# Substitutions in a nanobody against ribosomal protein bS20

The starting design is a 116-residue nanobody (VHH) modelled against a largely helical, arginine-rich surface of small ribosomal subunit protein bS20 from Acidobacteriota. Every structure and effect described here is a computed prediction, not a measurement.

Target sequence: MAKRTKSALKANRQNIKRRAHNRQMRSTLRSALKSIRASLDAKDLTGAKAALRRTVSIVDKMATKGIIHRNTAARYKSRIAGRLTKTAV

Starting nanobody: EVQLVESGGGLVQAGGSLRLSCAASGSTISTSRLGWYRQAPGKQRVVVASIASTGITDYSNSVKGRFTISRDNAKNTVYLQMNSLKPEDTAVYYCWLEDEDFEEYWGQGTQVTVSS

Structure prediction before any mutation:
């Protein structure tokens, strides 16, 4: 009885921590996308390339953790790279 | 799904003016980058003007000083005011939208023909 109660409390704490981490990762992605968009809109290619490296790291980590699908991560990277190419012209 | 519908194209004499409109549905434009592209017969589609969600504008050199892009977020609409039109401005003009996720959407196009 005490073991079942301790196991249920542990599982609940792990679920709360997991949901909070996932929310933080999604918020981090939103912020990264906003930052690289601002750099591209301002034609700051150096800033955009630095923000791209950070964004790639975030989407790859989220895909590994199952927070987003691999195809979603690939679409973000492809669309941003395409915008960077257009902006460099 | 986001849909873009252009209007305001037509036939105009050289030196004349036209105003293109593009109504968006399926998403608010307030956080989107918007633009106008054009495609002359047998040529690639090229950028004419763009406007960021912040209001920062950019123009191709061929239209700078003659064309003005603007947005009305309340009407979910983007405009292209085209003044001092030249025969080389003859093309199909496409509305373009890039959302916060860098997804691109295109309108069906509206024909602009400038006669000499």
């Amino acid at each position: 009885m005490a073991k079942r109660t301790k196991s249920a409390l542990k599982a609940n704490r792990q679920n709360i921590k997991r949901r909070a981490h996932n929310r933080q990762m999604r918020s981090t992605l939103r912020s990264a996308l906003k930052s690289i968009r601002a750099s591209l809109d301002a034609k700051d290619l150096t800033g955009a390339k630095a923000a791209l490296r950070r964004t790639v790291s975030i989407v790859d980590k989220m895909a590994t953790k199952g927070i987003i699908h691999r195809n979603t991560a690939a679409r973000y990277k492809s669309r941003i790279a395409g915008r960077l190419t257009k902006t460099a012209v | 799904e986001v849909q873009l519908v252009e209007s305001g194209g037509g036939l105009v004499q050289a030196g004349g003016s036209l105003r293109l409109s593009c109504a968006a549905s399926g998403s608010t434009i307030s956080t989107s980058r918007l633009g106008w592209y054009r495609q002359a017969p047998g040529k690639q589609r090229v950028v004419v003007a763009s406007i960021a969600s912040t209001g920062i504008t950019d123009y191709s050199n061929s239209v700078k000083g003659r064309f003005t892009i603007s947005r009305d977020n309340a009407k979910n609409t983007v405009y292209l005011q085209m003044n001092s039109l030249k025969p080389e401005d003859t093309a199909v003009y496409y509305c373009w939208l890039e959302d916060e996720d860098f997804e691109e959407y295109w309108g069906q196009g509206t024909q602009v023909t400038v006669s000499s």

Residues are numbered sequentially along each chain, without an antibody numbering scheme. The nanobody's CDR3 loop supplies most of the interface. Its F102 lies among target I36, R37, L40, R79, I80 and R83, and the acidic residues around it form salt bridges: E98 with target R83, D101 with target R30, E103 with target R75 and R79, and E104 with target K86. R33 in CDR1 and A52 in CDR2 meet target D41, while D58 pairs with target K43.

Each mutant is compared with the parent sequence, meaning the best design up to that point. All substitutions are in the nanobody, and target residues are labelled as such.

## E98W

Predicted affinity is far lower with E98W. The CDR3 glutamate rests against target R83 and pairs with its charge, whereas the tryptophan mutant cannot be placed reliably on the target. Lost charge, added bulk or both may be responsible. E98 stays.

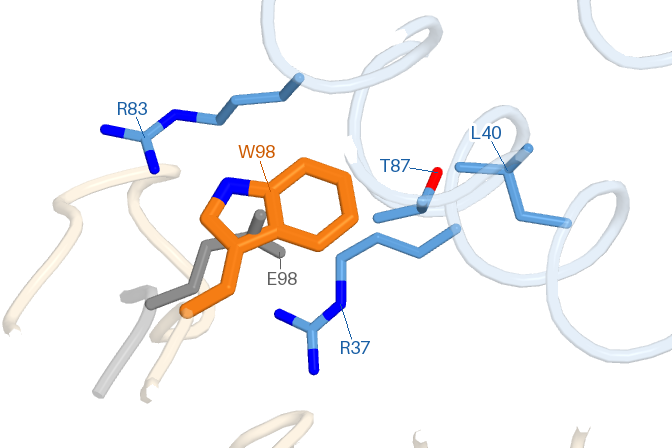
E98W near target R37, L40, R83 and T87, with the old side chain in gray, the new one in orange and target residues in blue. Only one of the repeated predictions is pictured each time, with dashes for its possible hydrogen bonds; some don't hold up in repeat predictions, and the text doesn't count them.

## F102W

F102W is predicted to strengthen binding. Tryptophan keeps most of the phenylalanine's neighbours, trades target I36 for L33 and Y76, and hydrogen-bonds to the backbone of target L33. A backbone hydrogen bond with target R79 also appears. The larger ring probably fills this patch of aliphatic side chains and arginine stems more completely. Although D101 loses touch with target Y76, this mutant becomes the parent sequence.

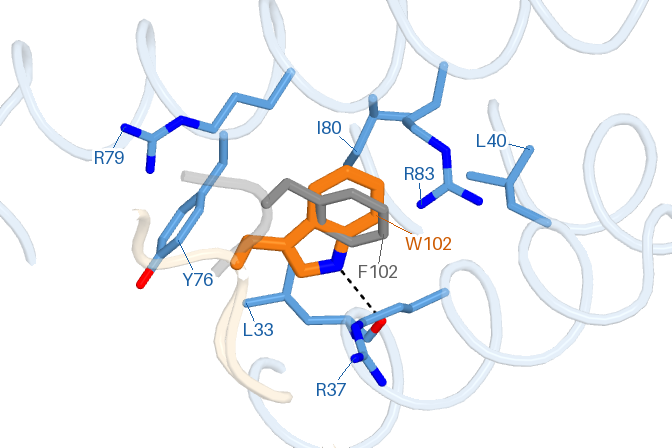
F102W among target L33, R37, L40, Y76, R79, I80 and R83.

## E98D

Shortening the acid with E98D is predicted to be neutral. In the parent sequence, E98 now forms salt bridges with target R37 and R83; aspartate pairs with target R37 and R79. With several arginines nearby, a carboxylate seems to find partners at either length. E98 is retained.

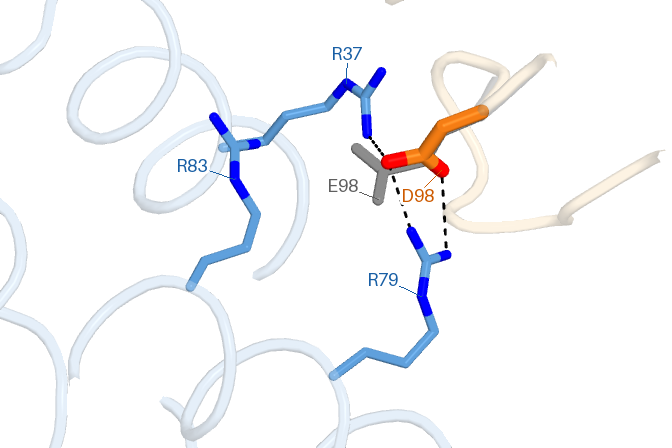
E98D with target R37, R79 and R83.

## I56Y

Computed binding is essentially unchanged by I56Y. The CDR2 isoleucine touches target A42 and K43, while tyrosine reaches only the lysine. The larger ring finds no additional partner, and the substitution is not kept.

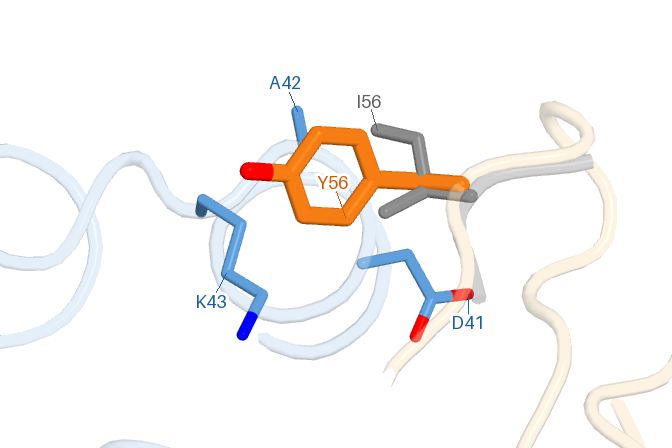
I56Y beside target D41, A42 and K43.

## E98Y

The E98Y mutant is a much poorer predicted binder. It gives up the carboxylate that pairs with target R37 and R83, and no dependable complex emerges. Two aromatics now fare badly where aspartate is tolerated, suggesting a need for negative charge, modest size or both. The parent sequence stands.

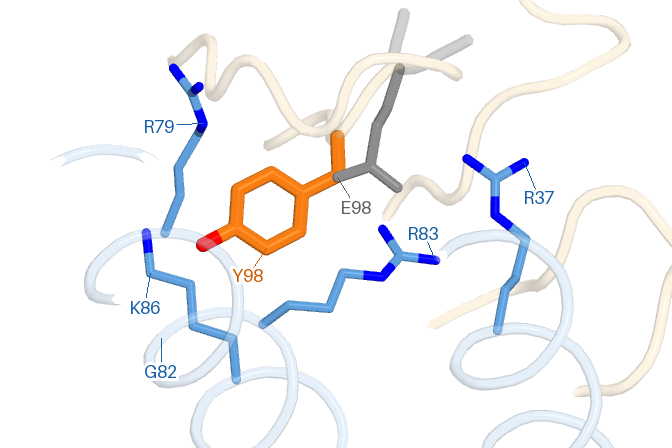
E98Y near target R37, R79, G82, R83 and K86.

## T54G

T54G leaves predicted affinity about the same. The CDR2 threonine only grazes target D41, and glycine makes no consistent contact, so this side chain appears to contribute little. The substitution is not carried forward.

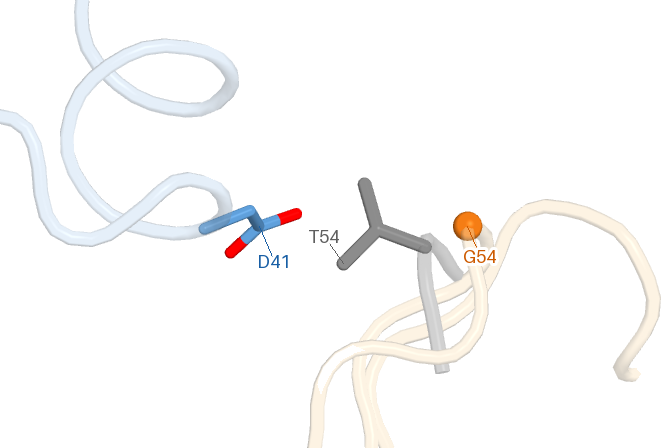
T54G beside target D41.

## E103R

The charge reversal E103R is predicted to be beneficial. Glutamate's salt bridges with target R75 and R79 give way to an arginine lying against target R75. Arginines can stack their flat guanidinium groups despite their like charges, which may make this contact tolerable.

The nanobody also shifts, and D101 gains a salt bridge and a backbone hydrogen bond with target R75, plus a hydrogen bond to target Y76. The benefit may therefore come from the rearranged loop more than from the new charge. R103 joins W102 in the parent sequence.

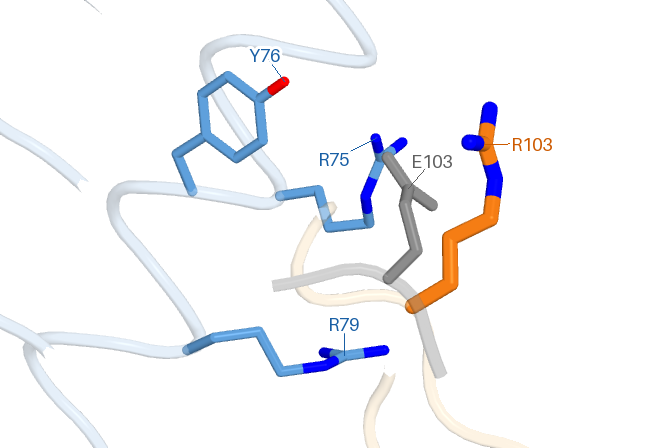
E103R with target R75, Y76 and R79.

## D58S

With D58S, computed binding holds steady. A hydrogen bond replaces the CDR2 aspartate's salt bridge to target K43, and the serine, R33 and S50 all pick up contacts with target V89. These may offset the lost charge pair. D58 remains.

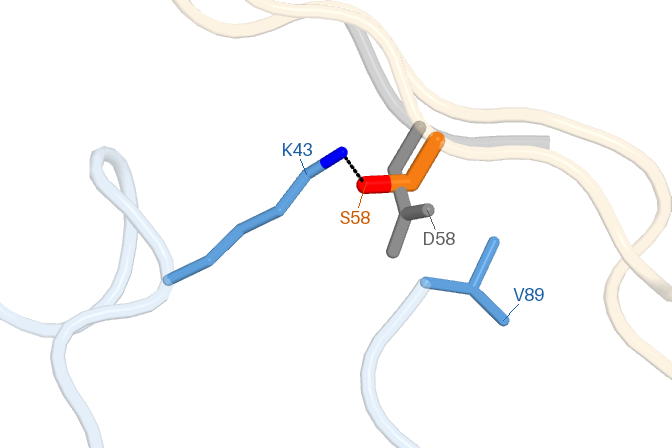
D58S with target K43 and V89.

## R103K

R103K is predicted to weaken binding greatly. Unlike arginine, lysine does not lie against target R75 and only brushes target R79, while D101 loses its bonds to target R75 and Y76. Positive charge alone is apparently insufficient, and the guanidinium shape may be what holds the loop in place. R103 is kept.

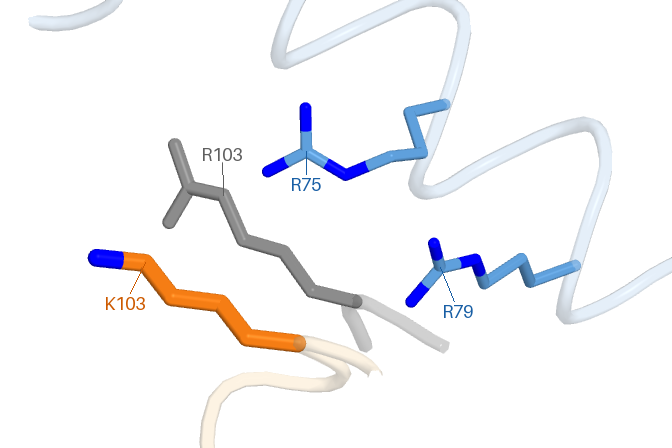
R103K beside target R75 and R79.

## A52L

Computed binding goes down sharply with A52L. The CDR2 alanine sits directly against target D41, and the leucine mutant has no well-defined placement. A plausible reading is that this spot has room for a methyl group but not a long, branched side chain. Alanine stays.

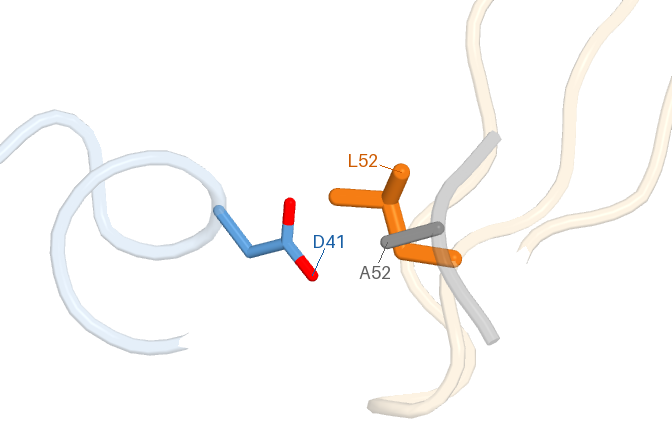
A52L next to target D41.

## R103Y

R103Y is predicted to be strongly deleterious. Tyrosine still lies against target R75, but D101 loses its salt bridge to that arginine and its contacts with target Y76, pairing with target R30 instead. As with lysine, the decline accompanies disrupted D101 contacts, which suggests that R103 helps position that aspartate. The parent sequence is unchanged.

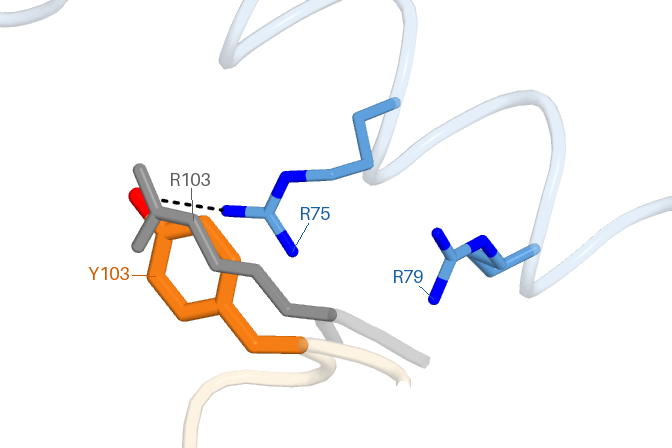
R103Y beside target R75 and R79.

## W102D

W102D gives a far poorer predicted binder. Tryptophan contacts target R37, Y76, R79, I80 and R83, whereas aspartate yields no trustworthy model of the complex. Despite the surrounding positive charge, a small acid probably cannot replace a broad nonpolar surface and would be costly to bury. W102 is retained.

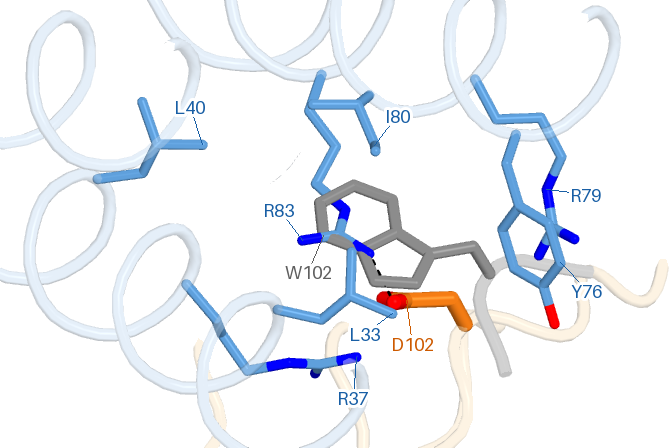
W102D among target L33, R37, L40, Y76, R79, I80 and R83.

## T57E

The predicted effect of T57E is neutral. Both residues make a backbone hydrogen bond with target K43, an interaction that seems indifferent to this change of CDR2 side chain. T57 stays.

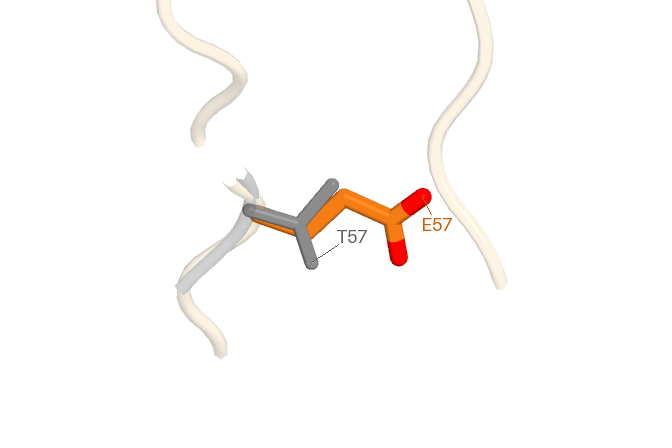
T57E, with no target residue close enough to be drawn.

## E104I

Predicted affinity is higher with E104I. In the parent sequence, the glutamate lies along target R79 and forms a salt bridge with it. Isoleucine keeps the contact without the charge, plausibly by fitting the arginine's hydrocarbon stem.

Elsewhere, W96 comes against target V89 and R33 hydrogen-bonds to that valine's backbone, while W102 loses contact with target R83. The gain may reflect this wider adjustment as well as the local fit. I104 enters the parent sequence.

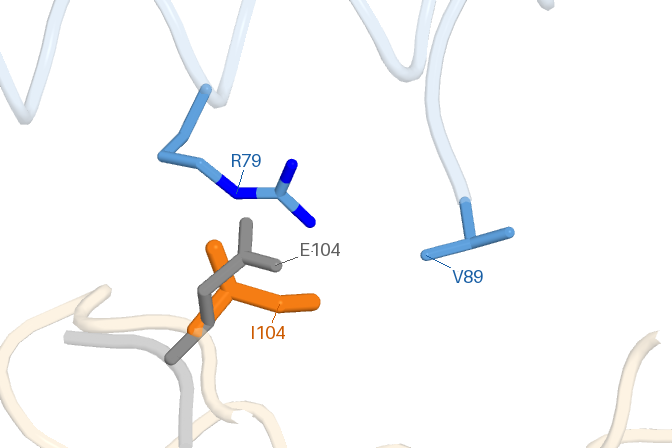
E104I with target R79 and V89.

## W102F

The reversion W102F lowers predicted affinity substantially. Phenylalanine occupies much the same patch, adding target L33 and R83 but missing target Y76. The nanobody shifts, separating R33 from target V89 and I56 from target A42. Tryptophan is thus preferred in two backgrounds, perhaps because its larger ring helps set the position of the whole nanobody, and it is kept.

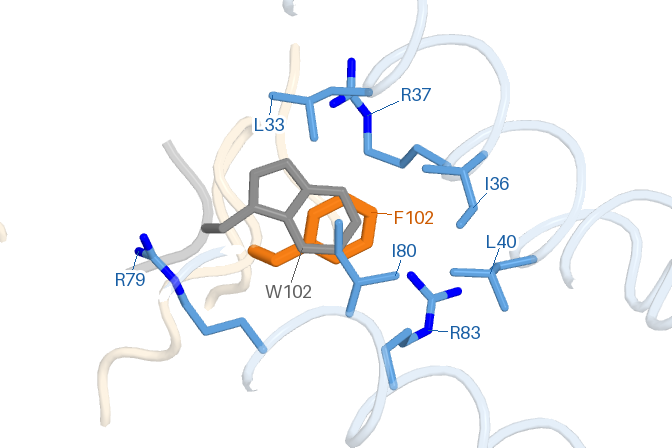
W102F among target L33, I36, R37, L40, R79, I80 and R83.

## D101Y

Computed binding falls steeply with D101Y. Aspartate makes a salt bridge and a backbone hydrogen bond with target R75 and a hydrogen bond with target Y76. Tyrosine exchanges all of these for contact with target R30. The short acid appears to anchor this part of CDR3, and D101 remains.

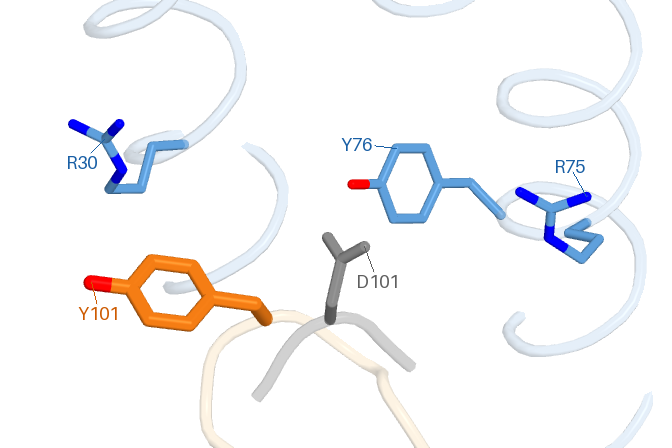
D101Y with target R30, R75 and Y76.

## E100W

E100W makes little difference to predicted affinity. The backbone hydrogen bond with target R37 persists, and the indole adds no contact. Even within CDR3, a large change seems tolerable where the side chain is not engaged. The parent sequence keeps E100.

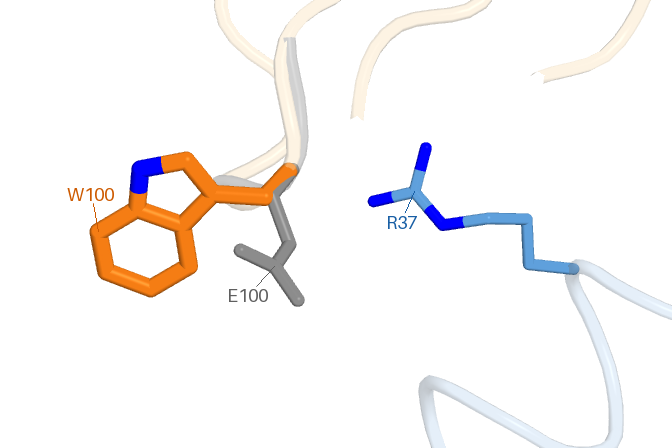
E100W beside target R37.

## R33K

The R33K mutant has much lower predicted affinity. The CDR1 arginine lies against target R83 and hydrogen-bonds to the backbone of target V89, despite the nearby charges of target R79 and R83. Lysine pairs with target D41 instead, while W96 loses target V89 and E98 loses its salt bridge with target R79. The new ion pair apparently cannot compensate, and R33 stays.

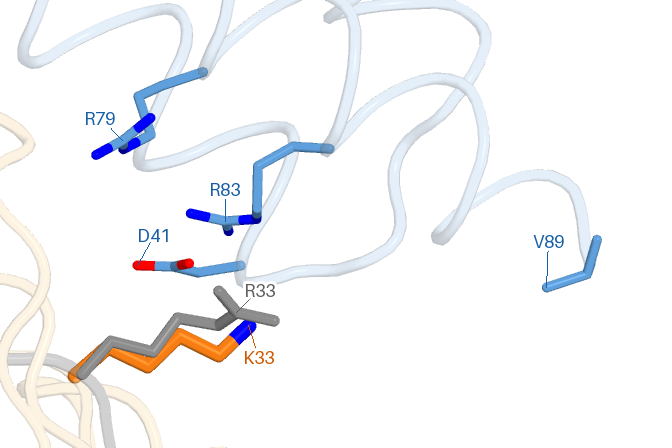
R33K with target D41, R79, R83 and V89.

## R33M

R33M is predicted to weaken binding severely. Methionine preserves the contact with target R83 and removes the like-charge pairing, but it makes no hydrogen bond to target V89. Framework residue W106 also parts from that valine, and W102 from target I36. Together with the lysine result, this suggests that arginine's reach and hydrogen bonding outweigh any repulsion. R33 is retained.

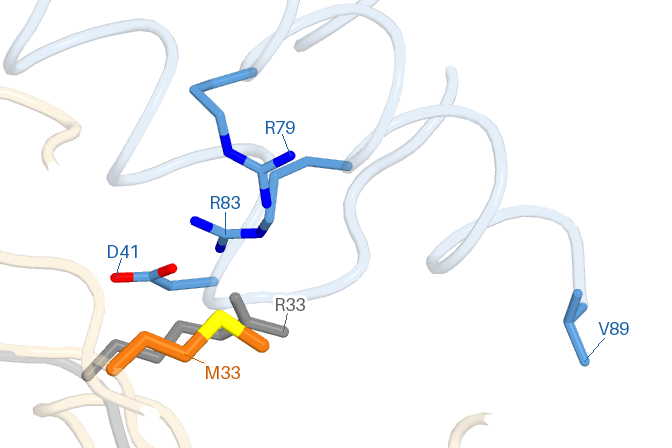
R33M with target D41, R79, R83 and V89.

## F102W, E103R and E104I together

The best design overall carries three adjacent CDR3 substitutions: F102W, E103R and E104I. It is a far better predicted binder than the starting nanobody, and its interface is modelled with confidence.

Final nanobody: EVQLVESGGGLVQAGGSLRLSCAASGSTISTSRLGWYRQAPGKQRVVVASIASTGITDYSNSVKGRFTISRDNAKNTVYLQMNSLKPEDTAVYYCWLEDEDWRIYWGQGTQVTVSS

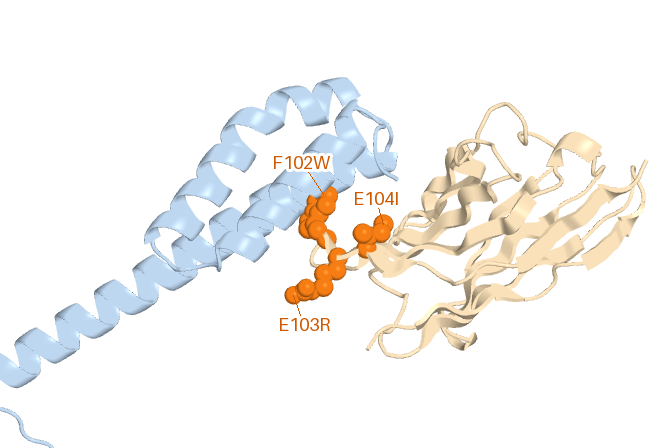
The final complex, with the target in pale blue, the nanobody in pale orange and the side chains of W102, R103 and I104 as orange spheres.

## What this target wants from a binder

The predictions favor an interface centred on CDR3, with tryptophan at 102 set among target I36, R37, L40, Y76, R79 and I80. Around it, they favor an acid at 98 for target R79 and R83, aspartate at 101 for target R75 and Y76, arginine at 103 against target R75, and nonpolar isoleucine at 104 along target R79. Outside CDR3, they favor arginine at 33 and a small residue at 52. Positions 54, 56, 57, 58 and 100 each tolerate the one substitution tried, without predicted gain.

The predictions argue against aromatics at 98 or 101, a smaller ring or an acid at 102, and bulk at 52. They also disfavor the replacements tried for R33 and R103, including lysine. Although this surface is rich in arginine, acids are favored only at particular positions, and at others the fit of a side chain appears to matter more than opposite charge.